User: A proline lodged within a helix marks the binding site on this esterase from Apibacter. How does the starting minibinder sit against it?

The target sequence is MKKIYFLHGYQTSGKKFNCLQKFYHNFKEYKLICWEWNELMDIPKFLEEKAKILEEDKGDRIIMADSMGANLAWNLVNLFKDIPYVMTNPVFSSEQIKDQKRITSEIKEKIFSATSENILNKNIHLIISKNDEVLYPEYYKKVFNDSLRVLELNDIHAISHMDEYMPLIHQVITEAFAKLKH

The starting binder is DDDDDDDDDDEEYYVLFAYYLAQFAKQQGIDDTPPFPADYDSSEEYEEAVMQFMIKYSSGRYSLDPPTPEEKREFRREYRARRAARDDDDDD

Here is the predicted structure of the unmutated complex.
């Protein structure tokens, strides 16, 4: 059983998670587990609880994180440096967001203050929309060197054609599981 | 032992993936023929072959586009033709 722990984006409609569920319905060796969150909860406590789950889970698992969910996942990256991450349009910093008026001081302090700045994990896989209208899509180049594996999509922040890209996204996920160390 | 609905979903997946690998190989100038799904007995064997192909030839960054409706129809025809030819070749 291969487990994908999914962290959704800020105020998600659930469309990306639903697309993953539809695709993996036919792949019975995969289990999707959504780690639902919102900005009103105790984010550090939420992440501490998820870290305990990862410590107790001895099976095959990866973390998949979308947008702001990737910022939350960033706090776990160095604690579990052997767990692979697959990140779609990840937010690494508040300055990556084009419209700064969308980020209140409370959200900025509560969510982004939980982000780790030092990277020990070598198993991070990025999926980036080239036409992202919400984020500066090339910001990851300030975070990572040129050796990083990056799948670029000719799409917007929401990945509007995700159903058609699912074979590619699945390939990234299988590569992530192949690099999993126990 | 899979039911007919699972086979239909598998065909669409395989057609899309065959297209993406052909596009990848063409863009990267790869001489090897990429794995084609109709040539394999199971999805596990095909996915393993794809993973080995991507490990051997992957670059840091790559960008692939979905097929046009015409391209999808072309790959669907190729998939079905290879499946049919494989069934005919089972005779000893």
């Amino acid at each position: 059983m291969k487990k994908i722990y999914f962290l959704h984006g800020y105020q998600t409609s659930g469309k990306k998670f639903n697309c993953l569920q539809k695709f993996y319905h036919n792949f019975k060796e995969y289990k999707l587990i959504c780690w639902e969150w919102n900005e009103l909860m105790d984010i550090p406590k939420f992440l501490e609880e998820k870290a305990k789950i990862l410590e107790e889970d001895k099976g095959d698992r990866i973390i998949m994180a979308d947008s702001m969910g990737a910022n939350l996942a960033w706090n776990l990256v160095n604690l579990f440096k052997d767990i692979p991450y697959v990140m779609t349009n990840p937010v690494f910093s508040s300055e990556q967001i084009k419209d700064q008026k969308r980020i209140t001081s409370e959200i900025k302090e509560k969510i982004f203050s939980a982000t780790s700045e030092n990277i020990l994990n070598k198993n991070i896989h990025l999926i980036i929309s080239k036409n992202d209208e919400v984020l500066y899509p090339e910001y990851y180049k300030k975070v990572f060197n040129d050796s990083l594996r990056v799948l670029e999509l000719n799409d917007i922040h929401a990945i509007s054609h995700m159903d058609e890209y699912m074979p590619l996204i699945h390939q990234v996920i299988t590569e992530a599981f192949a690099k999993l160390k126990h | 032992d899979d039911d007919d609905d699972d086979d239909d979903d598998d065909e669409e997946y395989y057609v899309l993936f065959a297209y993406y690998l052909a596009q990848f190989a063409k863009q990267q100038g790869i001489d090897d023929t990429p794995p084609f799904p109709a040539d394999y007995d199971s999805s596990e064997e095909y996915e393993e072959a794809v993973m080995q192909f991507m490990i051997k030839y992957s670059s840091g960054r790559y960008s692939l586009d979905p097929p046009t409706p015409e391209e999808k129809r072309e790959f669907r025809r190729e998939y079905r033709a290879r499946r049919a030819a494989r069934d005919d070749d089972d005779d000893d």

Expert: All structures here are models, and the effects on binding are computed estimates that no experiment has checked.

The binder's first helix covers that proline, the target's Pro167, with Tyr13, Leu16 and Phe17. Its second helix reaches the target's His170 and Ala178, while a short binder strand pairs with the target strand running from Val150 to Glu152. Each mutant carries substitutions in the binder and is compared with the incumbent, the best design so far.

User: What happens on changing serine 59 to leucine?

Expert: The prediction is essentially unchanged, so the incumbent stays. Neither side chain makes steady contact with the target from this loop position, which probably leaves the added hydrophobic bulk with nothing to cover.

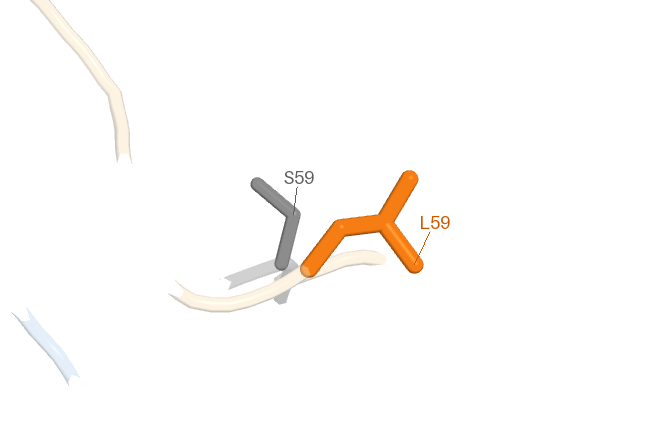
Serine 59 to leucine, with the old side chain gray and the new one orange; target residues, blue in these close-ups, are too distant to appear here. These views use one predicted model apiece and draw its polar contacts as dashes; only those that persist from model to model count as bonds in the text.

User: What about tyrosine 20 to histidine, glutamate 47 to lysine and tyrosine 62 to valine?

Expert: That is a large predicted loss, and the mutant is discarded. In the incumbent, Tyr20 hydrogen-bonds to the backbone of the target's Glu164, Glu47 bonds to its His170, and Tyr62 lies against its Arg149 and Leu151 while pairing with its strand. The mutant cannot be placed reliably on the target, and with all three regions altered, no one substitution can be blamed.

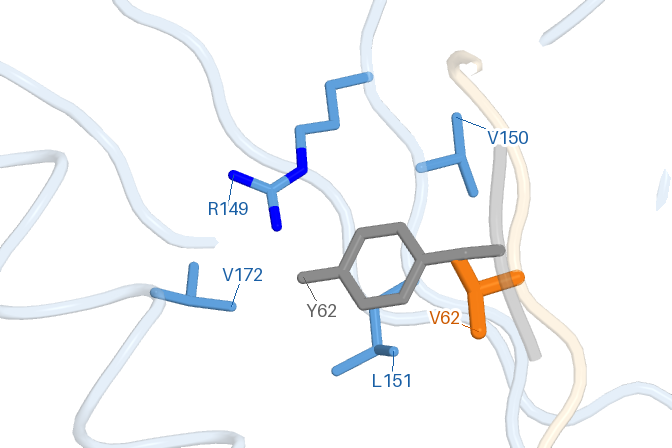
Tyrosine 62 to valine, with the target's Arg149, Val150, Leu151 and Val172.

User: And methionine 51 to leucine?

Expert: The modelled interface improves, making this the incumbent. From the second helix, methionine rests on the target's Ala178, whereas leucine also reaches Glu175. Its compact, branched shape may fit this helical surface more snugly. Elsewhere, the binder's Arg61 gains a salt bridge to the target's Glu152, and Ser58 a backbone hydrogen bond to its Arg149.

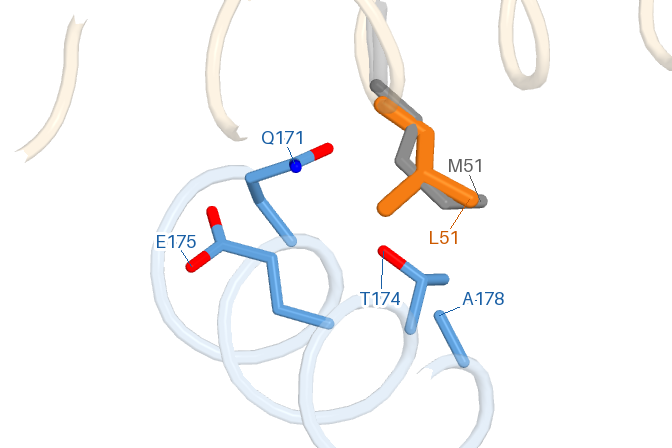
Methionine 51 to leucine, with the target's Gln171, Thr174, Glu175 and Ala178.

User: How about leucine 51 to alanine with arginine 61 to methionine?

Expert: This mutant scores below the incumbent and is dropped. Alanine touches the target's Thr174 but gives up Glu175 and Ala178. On the binder strand, methionine keeps arginine's packing against the target's Val150 and Glu152, but cannot form its salt bridges to Glu138 and Glu152. Lost packing, lost charge pairing or both could be responsible.

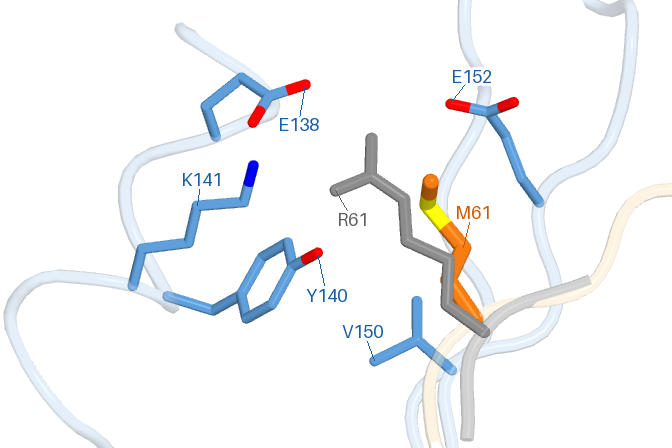
Arginine 61 to methionine, with the target's Glu138, Tyr140, Lys141, Val150 and Glu152.

User: What follows from aspartate 1 to glutamate and leucine 64 to asparagine?

Expert: The modelled interface deteriorates sharply, so neither is kept. Position 1 has no lasting target contact either way. On the strand, Asn64 still meets the target's Leu168 and adds backbone bonding to Glu152, while the binder's Ser58 and Ser63 each lose a hydrogen bond. These shifts hardly explain so large a drop, though burying a polar amide against leucine may be costly.

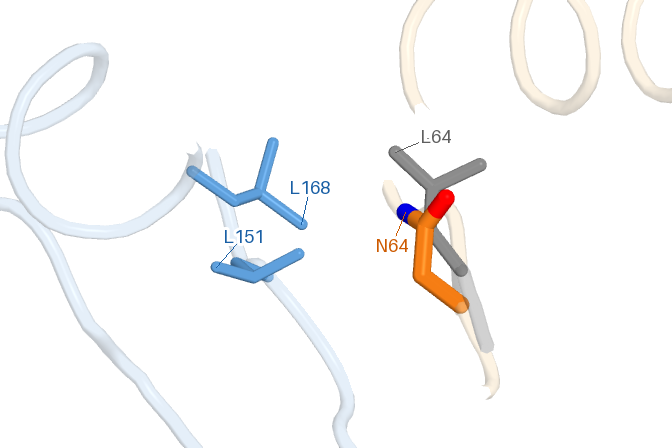
Leucine 64 to asparagine, with the target's Leu151 and Leu168.

User: Suppose we change aspartate 1 to lysine, leucine 51 to lysine and proline 66 to lysine.

Expert: The mutant scores about level with the incumbent, which stays. Lys1 remains clear of the target, and Lys51 only grazes its Gln171 and Ala178. In the loop after the strand, Lys66 keeps proline's contacts with the target's Glu164 and Tyr165, adds His161, and makes a backbone hydrogen bond to Tyr165. Gains there may offset looser packing at position 51.

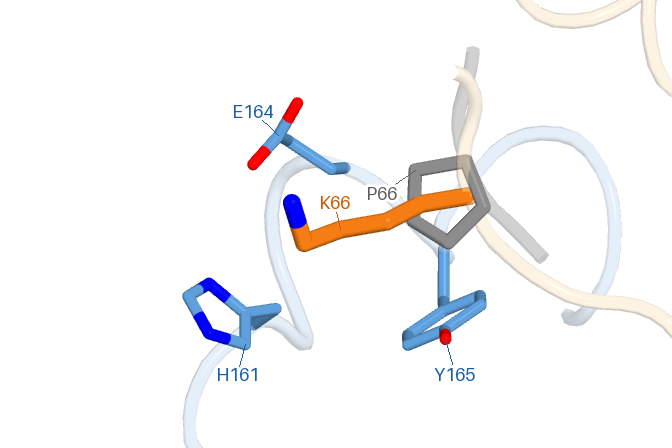
Proline 66 to lysine, with the target's His161, Glu164 and Tyr165.

User: What of valine 50 to isoleucine with leucine 51 to methionine?

Expert: The pair brings a predicted loss and is set aside. Isoleucine sits more fully against the target's Gln171 than valine does, but methionine trades Glu175 for Thr174, and the backbone bond from the binder's Ser58 disappears. This agrees with the earlier preference for leucine over methionine, although isoleucine's own effect is not isolated.

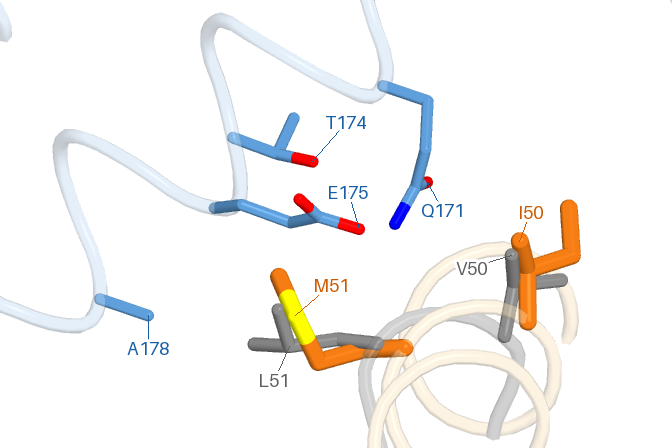
Leucine 51 to methionine and valine 50 to isoleucine, with the target's Gln171, Thr174, Glu175 and Ala178.

User: And arginine 61 to glutamine with tyrosine 62 to glycine?

Expert: The result scores far below the incumbent and is rejected. No dependable bound arrangement emerges. Glutamine lacks the charge behind Arg61's salt bridges, and glycine removes the ring that covers the target's Arg149, Val150 and Leu151. Glycine's flexibility may also unsettle the strand pairing.

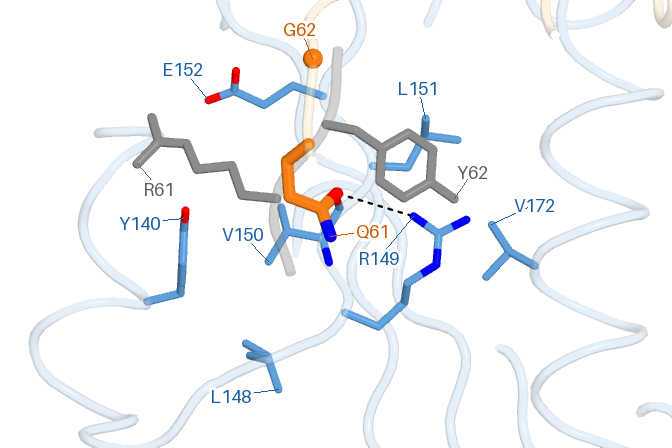
Arginine 61 to glutamine and tyrosine 62 to glycine, with target residues including Tyr140, Arg149, Val150, Leu151 and Glu152.

User: What comes of serine 58 to alanine and glycine 60 to lysine?

Expert: There is no clear predicted change, and the incumbent holds. In the loop before the strand, alanine loses serine's hydrogen bonds to the target's Arg149, but the binder's Ser59 picks up a backbone bond to it. Lys60 reaches the target's Ser147 and preserves the pairing with Val150, which needs only main-chain atoms.

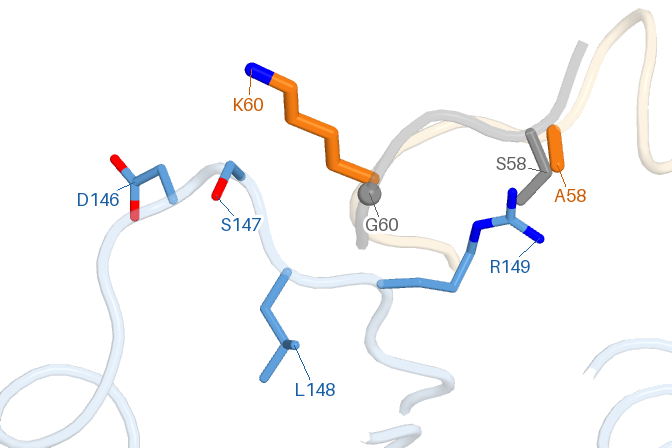
Glycine 60 to lysine and serine 58 to alanine, with the target's Asp146, Ser147, Leu148 and Arg149.

User: How does leucine 51 to glutamine with tyrosine 62 to asparagine fare?

Expert: It gives a large predicted loss and goes no further. The binder's placement becomes too uncertain to assign contacts. Amides replace both the leucine against the target's Ala178 and the ring against its Leu151. Every mutant so far that replaces Tyr62 loses its defined placement, suggesting that the ring matters, though each carries other substitutions too.

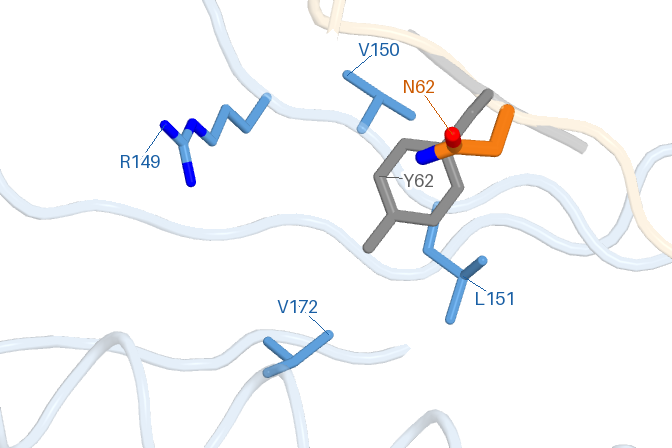
Tyrosine 62 to asparagine, with the target's Arg149, Val150, Leu151 and Val172.

User: What about leucine 51 to phenylalanine, methionine 54 to arginine and aspartate 65 to leucine?

Expert: The modelled interface deteriorates badly, leaving the incumbent in place. The models give no trustworthy position for this mutant. Leu51 and Met54 normally lie along the target helix, at Ala178 and Gln171 respectively, while Asp65 just brushes its Asn154. A rigid ring and a long charged side chain may crowd that helix, but the cause is unresolved.

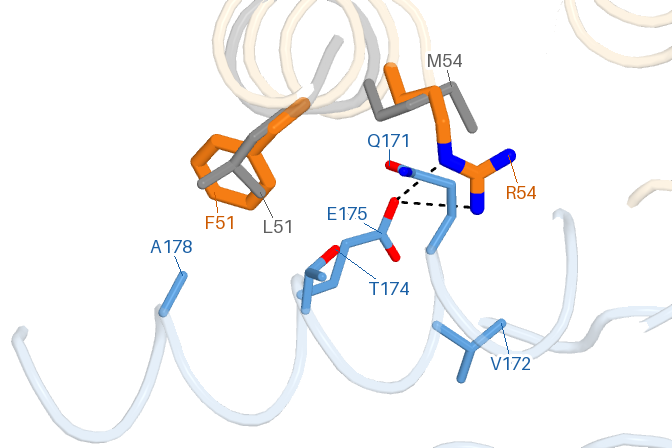
Leucine 51 to phenylalanine and methionine 54 to arginine, with the target's Gln171, Val172, Thr174, Glu175 and Ala178.

User: And glutamate 12 to arginine, tyrosine 20 to phenylalanine and leucine 64 to methionine?

Expert: Together they bring a predicted gain, and all three enter the incumbent. Arg12 skims the target's acidic Asp163 and Glu164, where glutamate has no steady contact. Phe20 gives up the hydroxyl's hydrogen bond but nestles against the target's Glu164, Tyr165 and Leu168. Met64 spans its Leu151 and Leu168, with backbone bonds to Glu152 and Asn154. Fuller hydrophobic packing and longer strand pairing are plausible reasons, but the credit cannot be divided.

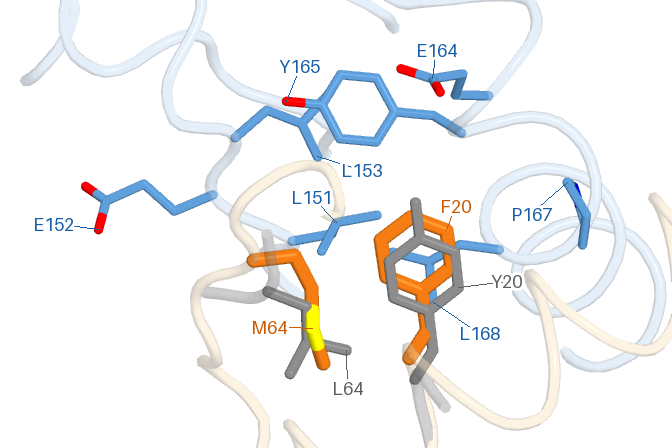
Leucine 64 to methionine and tyrosine 20 to phenylalanine, with target residues including Leu151, Glu152, Glu164, Tyr165 and Leu168.

User: What happens with phenylalanine 17 to alanine and serine 43 to leucine?

Expert: This mutant scores above the incumbent and replaces it. Phe17 lies against the target's Pro167 and Gln171, whereas alanine keeps only a light touch on Pro167. On the second helix, Leu43 meets the target's Phe27, with which serine makes no steady contact. The new hydrophobic contact may outweigh the missing ring, or the smaller residue may let the helices settle better.

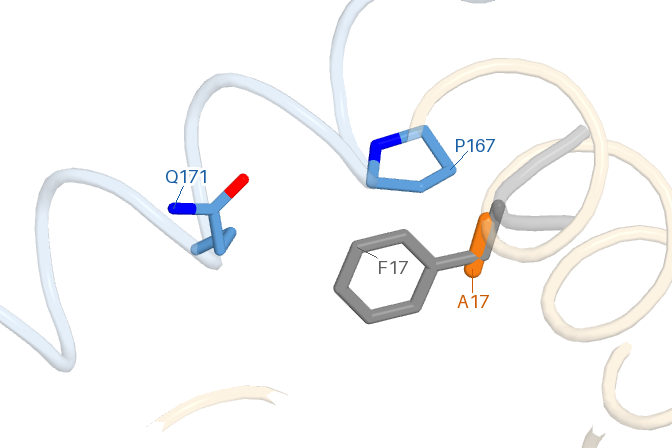
Phenylalanine 17 to alanine, with the target's Pro167 and Gln171.

User: How about leucine 51 to phenylalanine, serine 58 to tyrosine and proline 67 to methionine?

Expert: A large predicted loss rules these out. Phe51 retains the target's Glu175 and Ala178, Tyr58 leans on its Arg149, and Met67, like proline, only skirts its Glu164. The binder's Lys72 loses a salt bridge to Glu164, but otherwise the contacts offer little explanation. Both mutants with Phe51 fare poorly, hinting that the ring fits badly.

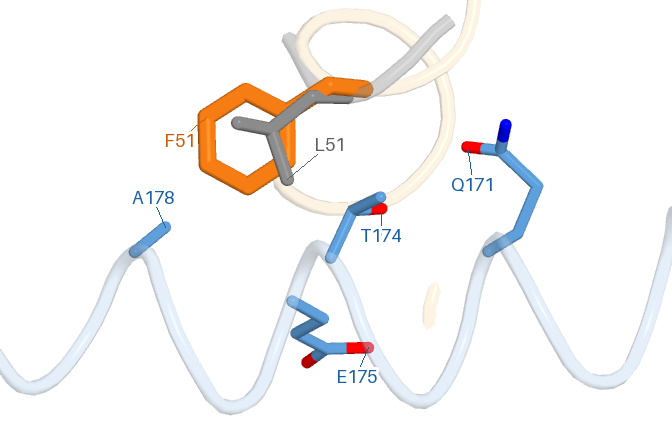
Leucine 51 to phenylalanine, with the target's Gln171, Thr174, Glu175 and Ala178.

User: And glutamate 48 to alanine with glycine 60 to lysine?

Expert: The prediction barely moves, so the incumbent stands. Helix position 48 has no steady partner on the target in either form. Lys60 again keeps the backbone pairing with the target's Val150, now also touching Asp146 and Ser147, with no evident benefit.

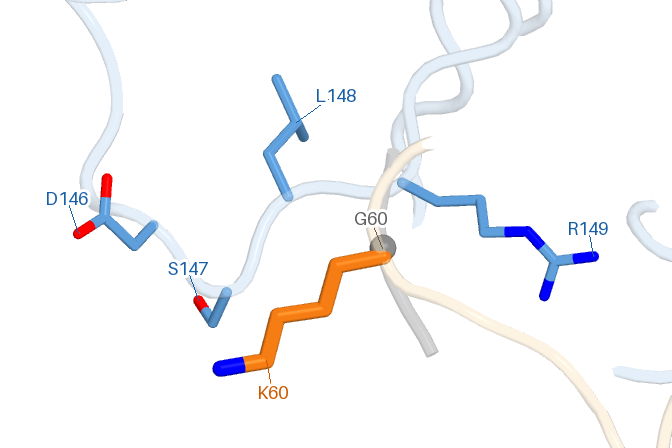
Glycine 60 to lysine, with the target's Asp146, Ser147, Leu148 and Arg149.

User: What about serine 59 to alanine?

Expert: The mutant scores roughly even with the incumbent and is not adopted. Like serine and leucine, alanine finds no lasting target contact here, so this side chain appears to matter little.

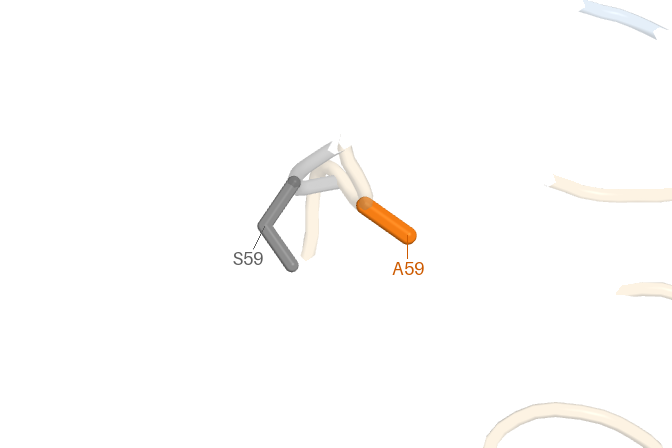
Serine 59 to alanine, with no target residue near enough to be drawn.

User: Which design comes out best overall?

Expert: The best carries glutamate 12 to arginine, phenylalanine 17 to alanine, tyrosine 20 to phenylalanine, serine 43 to leucine, methionine 51 to leucine and leucine 64 to methionine. It shows a large predicted gain over the start, with a confidently modelled interface.

Its sequence is DDDDDDDDDDERYYVLAAYFLAQFAKQQGIDDTPPFPADYDSLEEYEEAVLQFMIKYSSGRYSMDPPTPEEKREFRREYRARRAARDDDDDD

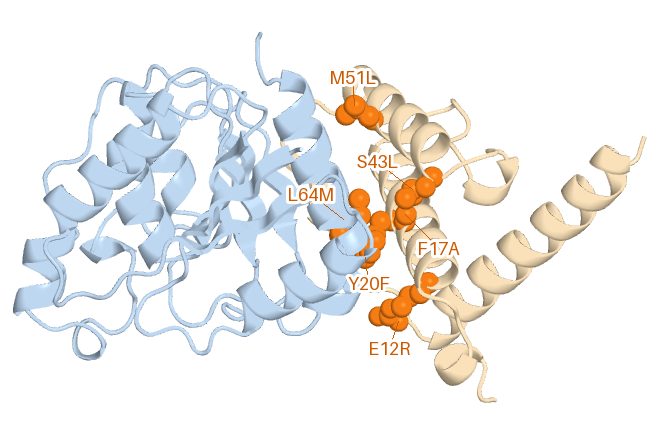
The whole final complex, with the target pale blue, the binder pale orange and the side chains that differ from the start as orange spheres.

User: What does this target want from a binder?

Expert: The predictions favor strand pairing flanked by well-fitted hydrophobic side chains. Binder positions 60, 62 and 64 supply backbone bonds to the target's Val150, Glu152 and Asn154, with Tyr62 covering its Leu151. Met64 and Phe20 share its Leu168, Tyr13 and Leu16 cover its Pro167, and Tyr13 and Leu43 meet its Phe27. Leucine at 51, against the target's Glu175 and Ala178, is the only substitution that brings a predicted gain alone.

The best design also keeps Arg61 along the target strand, Glu47 bonded to the target's His170, and Lys72 paired with its Glu164. Binder position 17 can be small, at least alongside Leu43, and loop positions 59 and 60 tolerate the replacements tried.

The predictions argue against replacing Tyr62 with smaller residues, putting asparagine at 64, removing the charge at 61, or placing phenylalanine at 51, though each of these warnings rests on mutants with several substitutions.